A phenylalanine on a loop of the target, flanked by a small glycine and alanine, was the most distinctive residue of this site, with a strand and several charged side chains nearby. The target was a putative pre-16S rRNA nuclease from unclassified Candidatus Peregrinibacteria, possibly just one domain of it, and the binder was a nanobody.

Target sequence: MHIQRKERILALDPGSRQTGVAFFDPKVGFAIPLDTLQHSSSEECIRFILQILQERPVERLLVGMPYLPDGSKGEQARKTEQFIQMLQNTLSIPIEAFDERYSSFSTQSDPHAGAACALLSCWLEKEY

Starting nanobody: QVQLVESGGGLVQAGGSLRLSCAASGFTFEILAMAWYRQAPGKEREWVAAITFKGDLTKYADSVKGRFTISRDNAKNTVYLQMNSLKPEDTAVYYCYVLANPDYWGQGTQVTVSA

A model of the two together, with the target as the first chain:
Amino acid sequence: MHIQRKERILALDPGSRQTGVAFFDPKVGFAIPLDTLQHSSSEECIRFILQILQERPVERLLVGMPYLPDGSKGEQARKTEQFIQMLQNTLSIPIEAFDERYSSFSTQSDPHAGAACALLSCWLEKEY
Amino acid sequence: QVQLVESGGGLVQAGGSLRLSCAASGFTFEILAMAWYRQAPGKEREWVAAITFKGDLTKYADSVKGRFTISRDNAKNTVYLQMNSLKPEDTAVYYCYVLANPDYWGQGTQVTVSA
Repeated sequence: MHIQRKERILALDPGSRQTGVAFFDPKVGFAIPLDTLQHSSSEECIRFILQILQERPVERLLVGMPYLPDGSKGEQARKTEQFIQMLQNTLSIPIEAFDERYSSFSTQSDPHAGAACALLSCWLEKEY
Repeated sequence: QVQLVESGGGLVQAGGSLRLSCAASGFTFEILAMAWYRQAPGKEREWVAAITFKGDLTKYADSVKGRFTISRDNAKNTVYLQMNSLKPEDTAVYYCYVLANPDYWGQGTQVTVSA
């Protein structure tokens, strides 16, 4: 399936010590796993994201939101909101949270980058 | 210096097969993915197939699914398109696209399928 979009998109699956990263380019036509960032703080994670964005500029950043099964926000969702706020304070591109409950893909090679890829793939299909 | 070399095009009868190659060299950044596009006379360039350079994901246009196979040899930085059961409507210039930093297009290779 070839997805007809104009935007390049970076997707993040944030965690406390590891953040999965996936990338979509319209000319490839599907989401690809890009990297798993190893970090000890949100500040360090954001520095790595800035380096990625210099090499691979995007028009939108997608961040997985780990809601509880009932749709409420637990501790991980609140940490992710704080991470999104830090990103918004650092970046000028649109940042969108996406509900991870709807992402059911599992990775074969890299569980963190694969999870970000599954999240991005689901978002792309939901939007069209 | 970055170079993309496409090869393997030619003239083939309907039902025949061809194998296209796209070899990439001179990249200083990681190649993330490669894709094949084609452009028939008087038509817009259309996406055919793509593969992540690590090779774990592939996708095909509906018009070629089951007949074309994309594959890679990362030791040679080369991606292949095996085209089987060719039809006259597959006649086009085939272009390689490389997703890297920056991205690149090949110069194209002609595929002609006669009835």

Every structure and outcome here was computed, so they describe predicted binding and not measurement. Numbering runs sequentially along each chain, without an antibody scheme. Each mutant was made from, and compared with, the best design so far, called the parent.

## Positions 52 and 102

The interaction between the target and the p.Thr52Ile/p.Pro102Asp mutant was predicted to suffer. In CDR2, Ile52 lay against target Phe30 and Ile32 just as threonine had, while CDR3 position 102 made no lasting contact either way. The binder's Asn101 lost its hydrogen bond to the backbone of target Glu55, and a new salt bridge from Lys54 to target Asp110 did not rescue the pair.

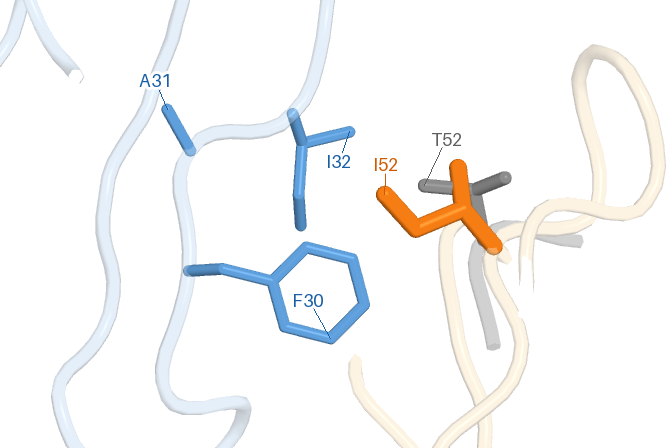
Close-up of p.Thr52Ile, with the old side chain gray, the new one orange, and target Phe30, Ala31 and Ile32 blue. Dashes in these pictures mark polar contacts in a single prediction; some don't hold up in repeat predictions, and the text doesn't count them.

## Positions 29 and 100

With p.Phe29Gly/p.Ala100Gly, the nanobody was predicted to grip the target better, and this became the parent. The contacts did not explain the gain. CDR1 position 29 stopped resting on target Glu55, CDR3 position 100 still only grazed target Arg56, and the binder's Asn101 again lost its hydrogen bond. The glycines may have let the loops settle more comfortably.

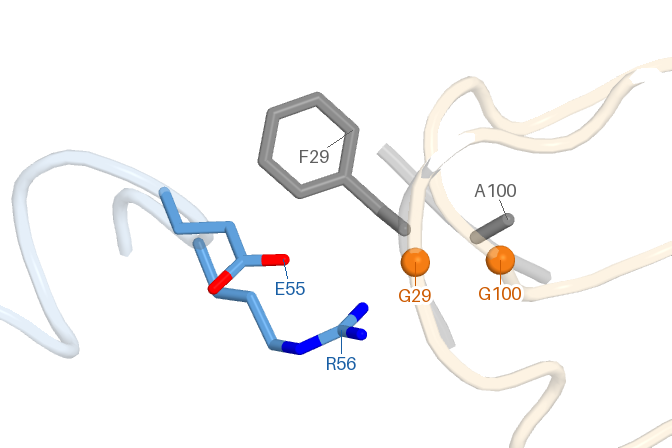
The p.Phe29Gly/p.Ala100Gly substitutions with target Glu55 and Arg56.

## Position 99

When p.Leu99Glu was introduced, the computed verdict was essentially no change, so leucine stayed. This CDR3 leucine had packed against target Phe23, Asp25 and Val28. Glutamate gave up Val28 and formed salt bridges with target Arg8 and Arg56, but sat close to the like charge of Asp25. Meanwhile the binder's Asp103 switched its salt bridge from Arg8 to target Lys27. Gains and costs presumably cancelled.

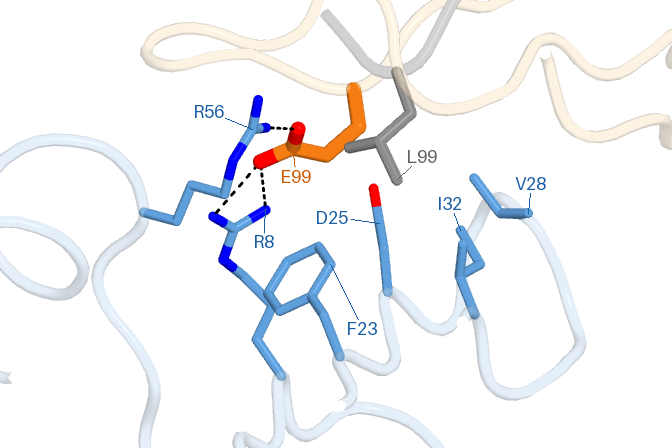
The p.Leu99Glu substitution among target Arg8, Phe23, Asp25, Val28 and Arg56.

## Positions 30 and 59

The modelled interaction suffered badly with p.Glu30Arg/p.Lys59Ile. CDR1 position 30 traded a glancing contact with target Arg56 for one with Asp35, and Ile59 in CDR2 still met target Phe30. However, the binder's Leu57 slid from Phe30 to target Pro33, and its Tyr97 lost a hydrogen bond to target Asp25. Either substitution could have unsettled the fit.

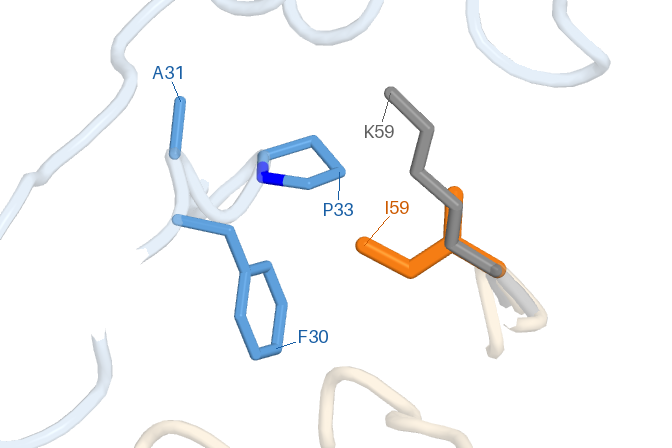
The p.Lys59Ile substitution beside target Phe30 and Pro33, with the old binder laid onto the new pose.

## Positions 32 and 97

With p.Leu32Asn/p.Tyr97Arg, the predicted grip was far worse, and the nanobody could not be placed reliably. Leu32 in CDR1 had nestled against target Ile32, Leu34 and Arg56, while Tyr97 in CDR3 had lain on target Lys27 and Val28 and hydrogen-bonded to Asp25. Asparagine was probably a poor match for the greasy patch, and arginine may have repelled Lys27.

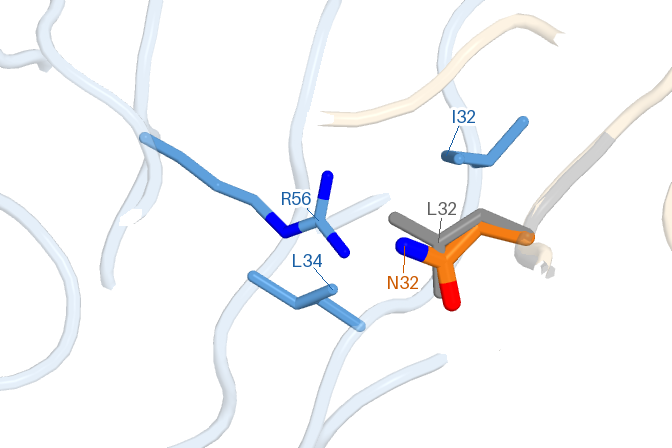
The p.Leu32Asn substitution laid onto the parent's pose, with target Ile32, Leu34 and Arg56.

## Positions 57 and 59

For p.Leu57Trp/p.Lys59Asp, the computed verdict was severe impairment. Both original CDR2 side chains had leaned on target Phe30. Tryptophan reached instead to target Ile32, Pro33 and Cys117, and the short aspartate found no steady partner. Although framework Trp47 picked up Phe30, uncovering that ring at these positions may have been costly. The binder's Asp103 also lost its salt bridge to target Arg8.

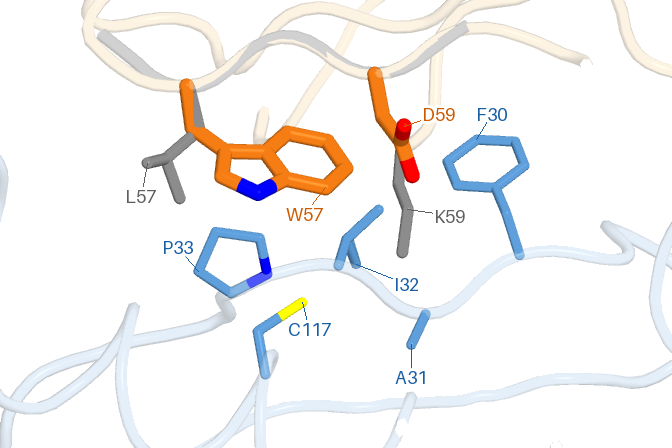
The p.Leu57Trp/p.Lys59Asp substitutions with target Phe30, Ile32, Pro33 and Cys117, the old binder laid onto the new pose.

## Positions 52 and 57

The interaction with the p.Thr52Ser/p.Leu57Met mutant was predicted to benefit, making it the new parent. Serine kept target Phe30 but let go of Ile32, and methionine lay on Phe30 as leucine had. The binder's Lys59 gained a hydrogen bond to the backbone of target Gly29. A smaller residue paired with a flexible one may have eased CDR2 around the ring, though their contributions could not be separated.

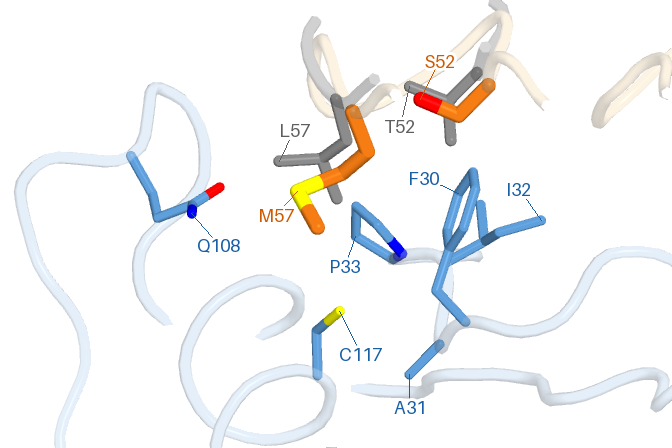
The p.Thr52Ser/p.Leu57Met substitutions near target Phe30, Ile32 and Pro33.

## Positions 32 and 33

With p.Leu32Trp/p.Ala33Val, the nanobody was expected to hold the target far less well, and no convincing pose emerged. In the parent, CDR1 Leu32 touched target Leu34 and Arg56, and Ala33 sat against target Val28. Both substitutions added bulk where the surfaces already met, so crowding seemed the likely cause.

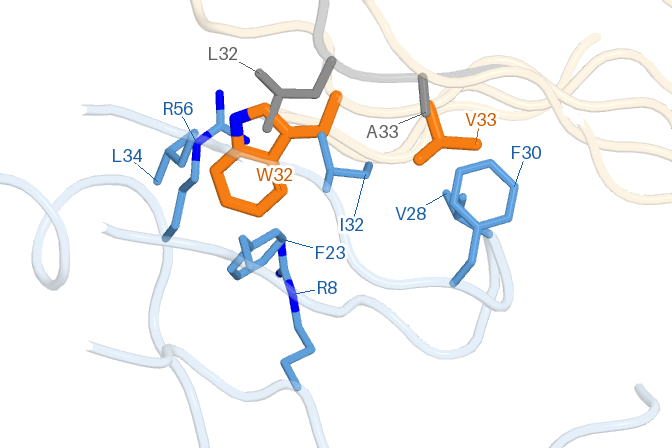
The p.Leu32Trp/p.Ala33Val substitutions laid onto the parent's pose, with target Val28, Leu34 and Arg56.

## Positions 54 and 99

Introducing p.Lys54Arg/p.Leu99Asn brought a predicted verdict of little change, and the parent stood. In CDR2, Arg54 dropped the lysine's hydrogen bond to the backbone of target Leu34. Asn99 left target Phe23, kept Val28 and hydrogen-bonded to Asp25, while the binder's Leu32 took up Phe23. That reshuffling may have offset the losses, which included the salt bridge from Asp103 to target Arg8.

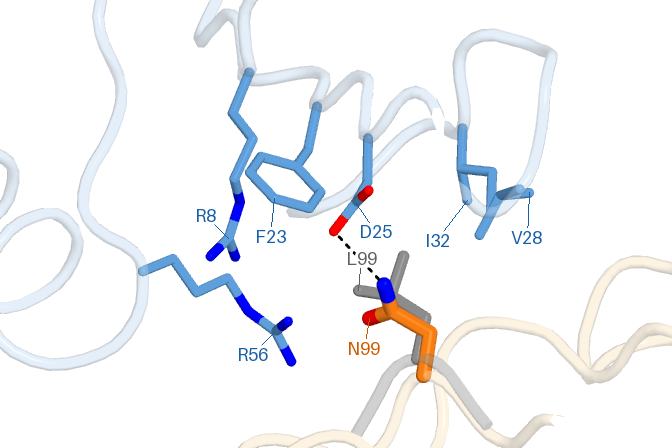
The p.Leu99Asn substitution with target Phe23, Asp25 and Val28.

## Position 35

The predicted interaction suffered greatly with p.Ala35Glu, which left no dependable pose. This alanine at the end of CDR1 had only brushed target Lys27. An acid might look like a natural partner for that lysine, but there was probably too little room for a longer side chain, particularly a charged one needing water.

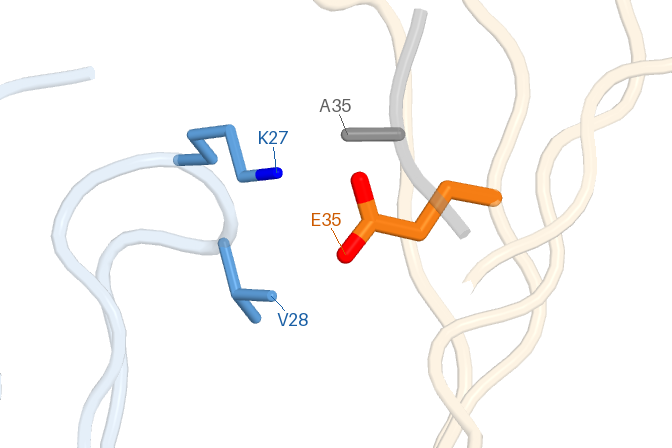
The p.Ala35Glu substitution beside target Lys27 and Val28.

## Positions 52 and 99

With p.Ser52Ala/p.Leu99Glu, the modelled grip was about the same, so neither was kept. Ala52 touched target Ile32 as well as Phe30, suggesting that the serine hydroxyl was dispensable. Glu99 again exchanged packing on target Val28 for salt bridges to Arg8 and Arg56, and again the extra ion pairs brought no evident benefit.

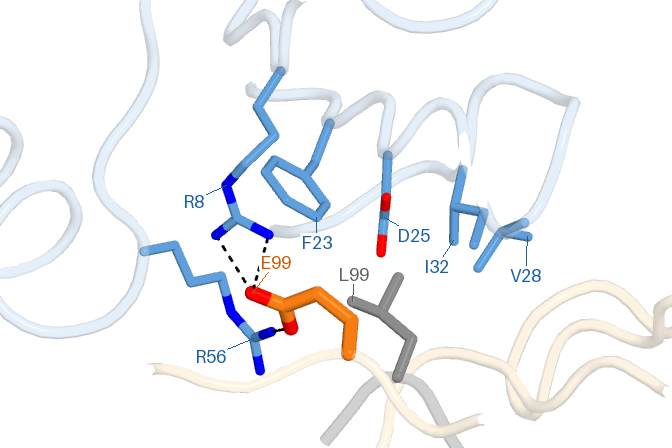
The p.Leu99Glu substitution with target Arg8, Phe23, Asp25, Val28 and Arg56.

## Positions 99 and 100

When p.Leu99Arg/p.Gly100Arg was introduced, the computed verdict was heavy impairment, with no trustworthy placement. Leu99 had covered target Phe23, Asp25 and Val28, and Gly100 had skimmed target Arg56. Long, positive side chains here would face target Arg8 and Arg56, so repulsion and crowding were both plausible.

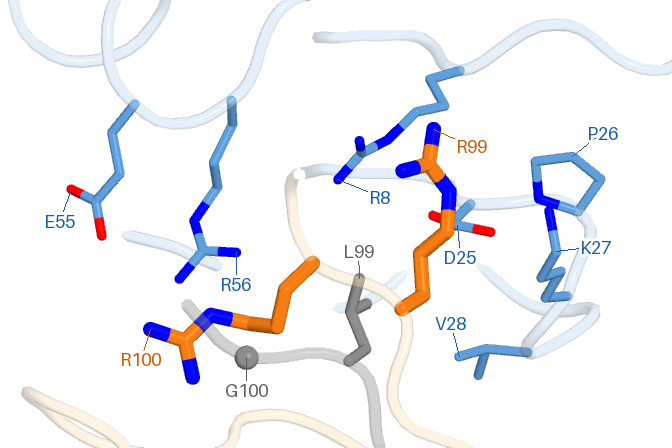
The p.Leu99Arg/p.Gly100Arg substitutions laid onto the parent's pose, with target Arg8, Asp25, Val28 and Arg56.

## Positions 97 and 103

The interaction with the p.Tyr97Asp/p.Asp103Leu mutant was predicted to suffer severely, and its pose was uncertain. The substitutions removed the CDR3 ring lying on target Lys27 and Val28, and the carboxylate paired with target Arg8. Asp97 may also have been repelled by target Asp25. Since the Arg8 bridge had been lost before without harm, I suspected the ring more, though this pair could not prove it.

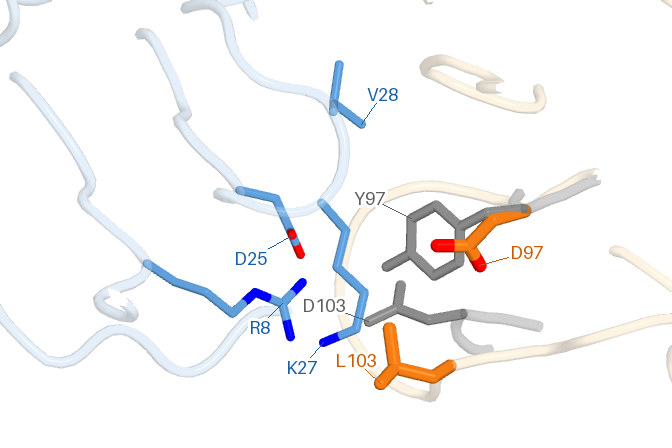
The p.Tyr97Asp/p.Asp103Leu substitutions laid onto the parent's pose, with target Arg8, Asp25, Lys27 and Val28.

## Position 57

With p.Met57Glu, the nanobody was predicted to grip about as well as before, and methionine stayed. Glutamate still lay against target Phe30, and the binder's Lys54 added contact with target Ile32. Presumably the methylenes of either side chain could meet the ring while the tip remained near solvent.

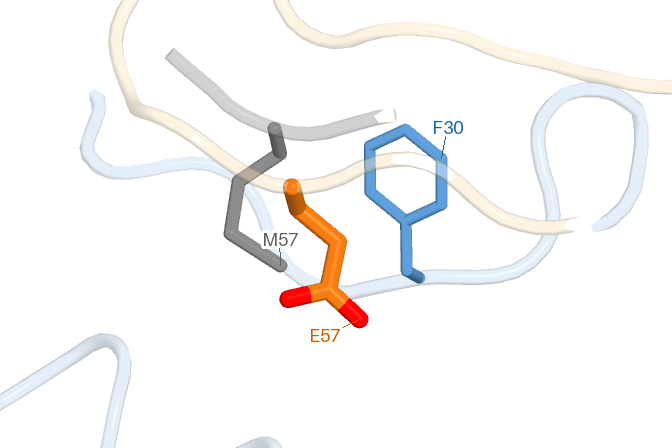
The p.Met57Glu substitution against target Phe30.

## Positions 35 and 55

For p.Ala35Leu/p.Gly55Pro, the modelled verdict was a large impairment, and the pose shifted. Leu35 pressed on target Val28 and Phe30, and Pro55 in CDR2 packed on target Pro33, which glycine had hardly reached. In exchange, the binder's Ala33 left target Val28, framework Tyr37 stopped packing on target Lys27, and Trp47 lost its hydrogen bond to the Val28 backbone, which Tyr37 took over. Leucine may have wedged the target loop aside, although proline could also have strained CDR2.

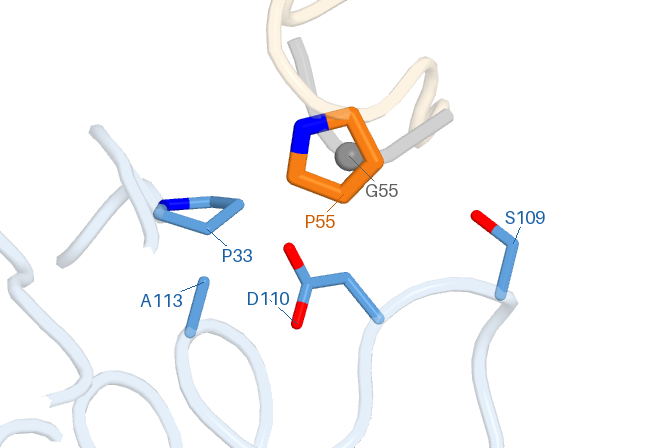
The p.Gly55Pro substitution near target Pro33, with the old binder laid onto the new pose.

## Position 55

The interaction with the p.Gly55Asn mutant was predicted to benefit, and it became the parent. Asparagine turned the marginal contact with target Pro33 into real packing, and the neighbouring Lys54 settled onto target Leu34, although Lys59 lost its hydrogen bond to target Gly29. Asparagine tolerates many backbone angles favored by glycine, unlike proline, so it may have added surface without distorting the turn.

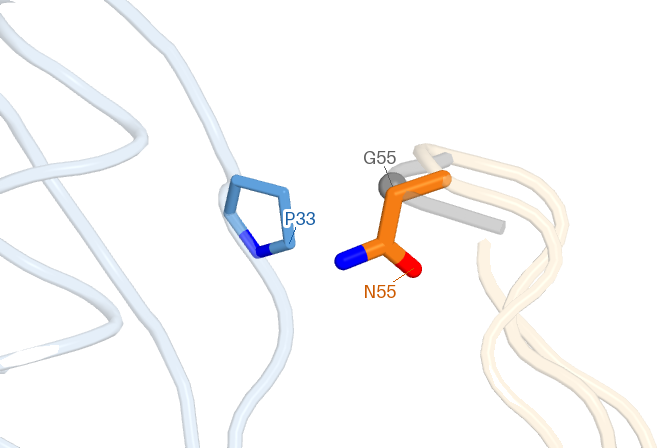
The p.Gly55Asn substitution beside target Pro33.

## Position 97

With p.Tyr97Phe, the computed grip was about the same, and tyrosine was retained. The ring stayed on target Lys27, while the hydrogen bond to target Asp25 disappeared, as did the salt bridge from the binder's Asp103 to target Arg8. Neither polar contact appeared essential, which pointed to the ring as the useful part of this residue.

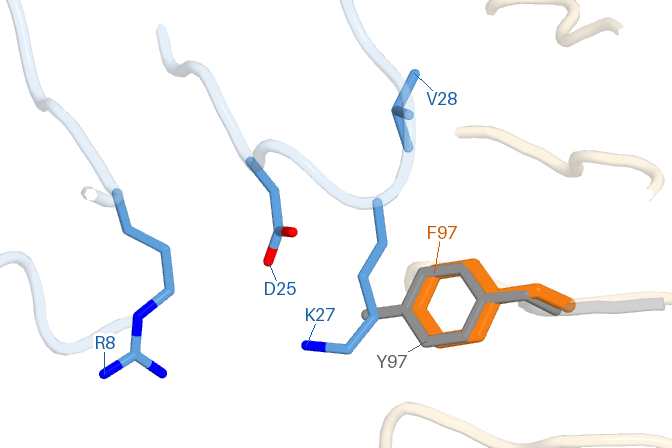
The p.Tyr97Phe substitution with target Arg8, Asp25, Lys27 and Val28.

## Positions 52 and 59

When p.Ser52Leu/p.Lys59Arg was introduced, the predicted verdict was marked impairment. Leu52 added target Pro33 to the serine's contacts with Phe30 and Ile32, and Arg59 stayed on Phe30. But the binder's Lys54 stopped packing on target Pro33 and Leu34, and Asn55 came off Pro33. The larger leucine may have propped CDR2 away from the strand, though arginine could have contributed.

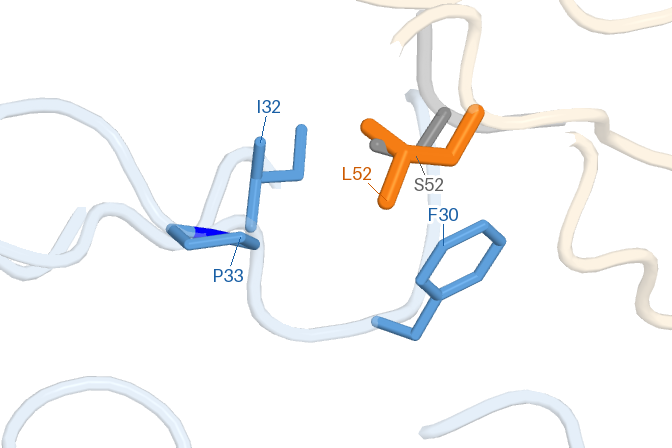
The p.Ser52Leu substitution with target Phe30, Ile32 and Pro33.

## What this target wanted

The best design carried p.Phe29Gly/p.Thr52Ser/p.Gly55Asn/p.Leu57Met/p.Ala100Gly. It was predicted to bind far better than the starting nanobody, with a confidently modelled interface.

Final nanobody: QVQLVESGGGLVQAGGSLRLSCAASGFTGEILAMAWYRQAPGKEREWVAAISFKNDMTKYADSVKGRFTISRDNAKNTVYLQMNSLKPEDTAVYYCYVLGNPDYWGQGTQVTVSA

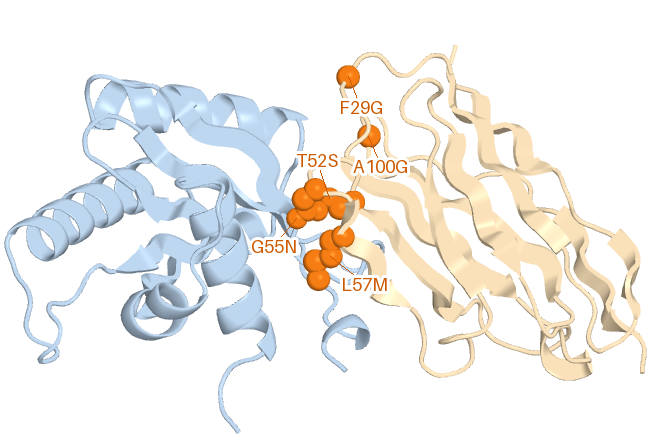
The whole final complex, with the target pale blue, the binder pale orange and side chains that differ from the start as orange spheres.

The predictions favored a close fit around the target loop from Asp25 to Phe30 and the strand beyond it. Target Lys27 was held by the binder's Tyr37, Trp105 and an aromatic ring at 97, either tyrosine or phenylalanine. Target Val28 met the small Ala33 and Ala50, with Trp47 bonding to its backbone. Around target Phe30, the better designs had a small residue at 52, a flexible chain at 57 and lysine at 59. Along the strand, Leu32 covered target Ile32 and Leu34, Asn55 met Pro33, and Lys54 reached Pro33 and Leu34. Position 99 accepted leucine, glutamate or asparagine, and glycines at 29 and 100 were favored as a pair.

The clearest thing to avoid was glutamate in place of Ala35. With the caveat that they came in pairs, the predictions also disfavored bulk at 33, 35 and 52, tryptophan at 57, proline at 55, replacing Leu32 or Lys59, a charged residue at 97, and arginines at 99 and 100. Extra salt bridges brought no predicted gain, so a good fit seemed to count for more here than added charge.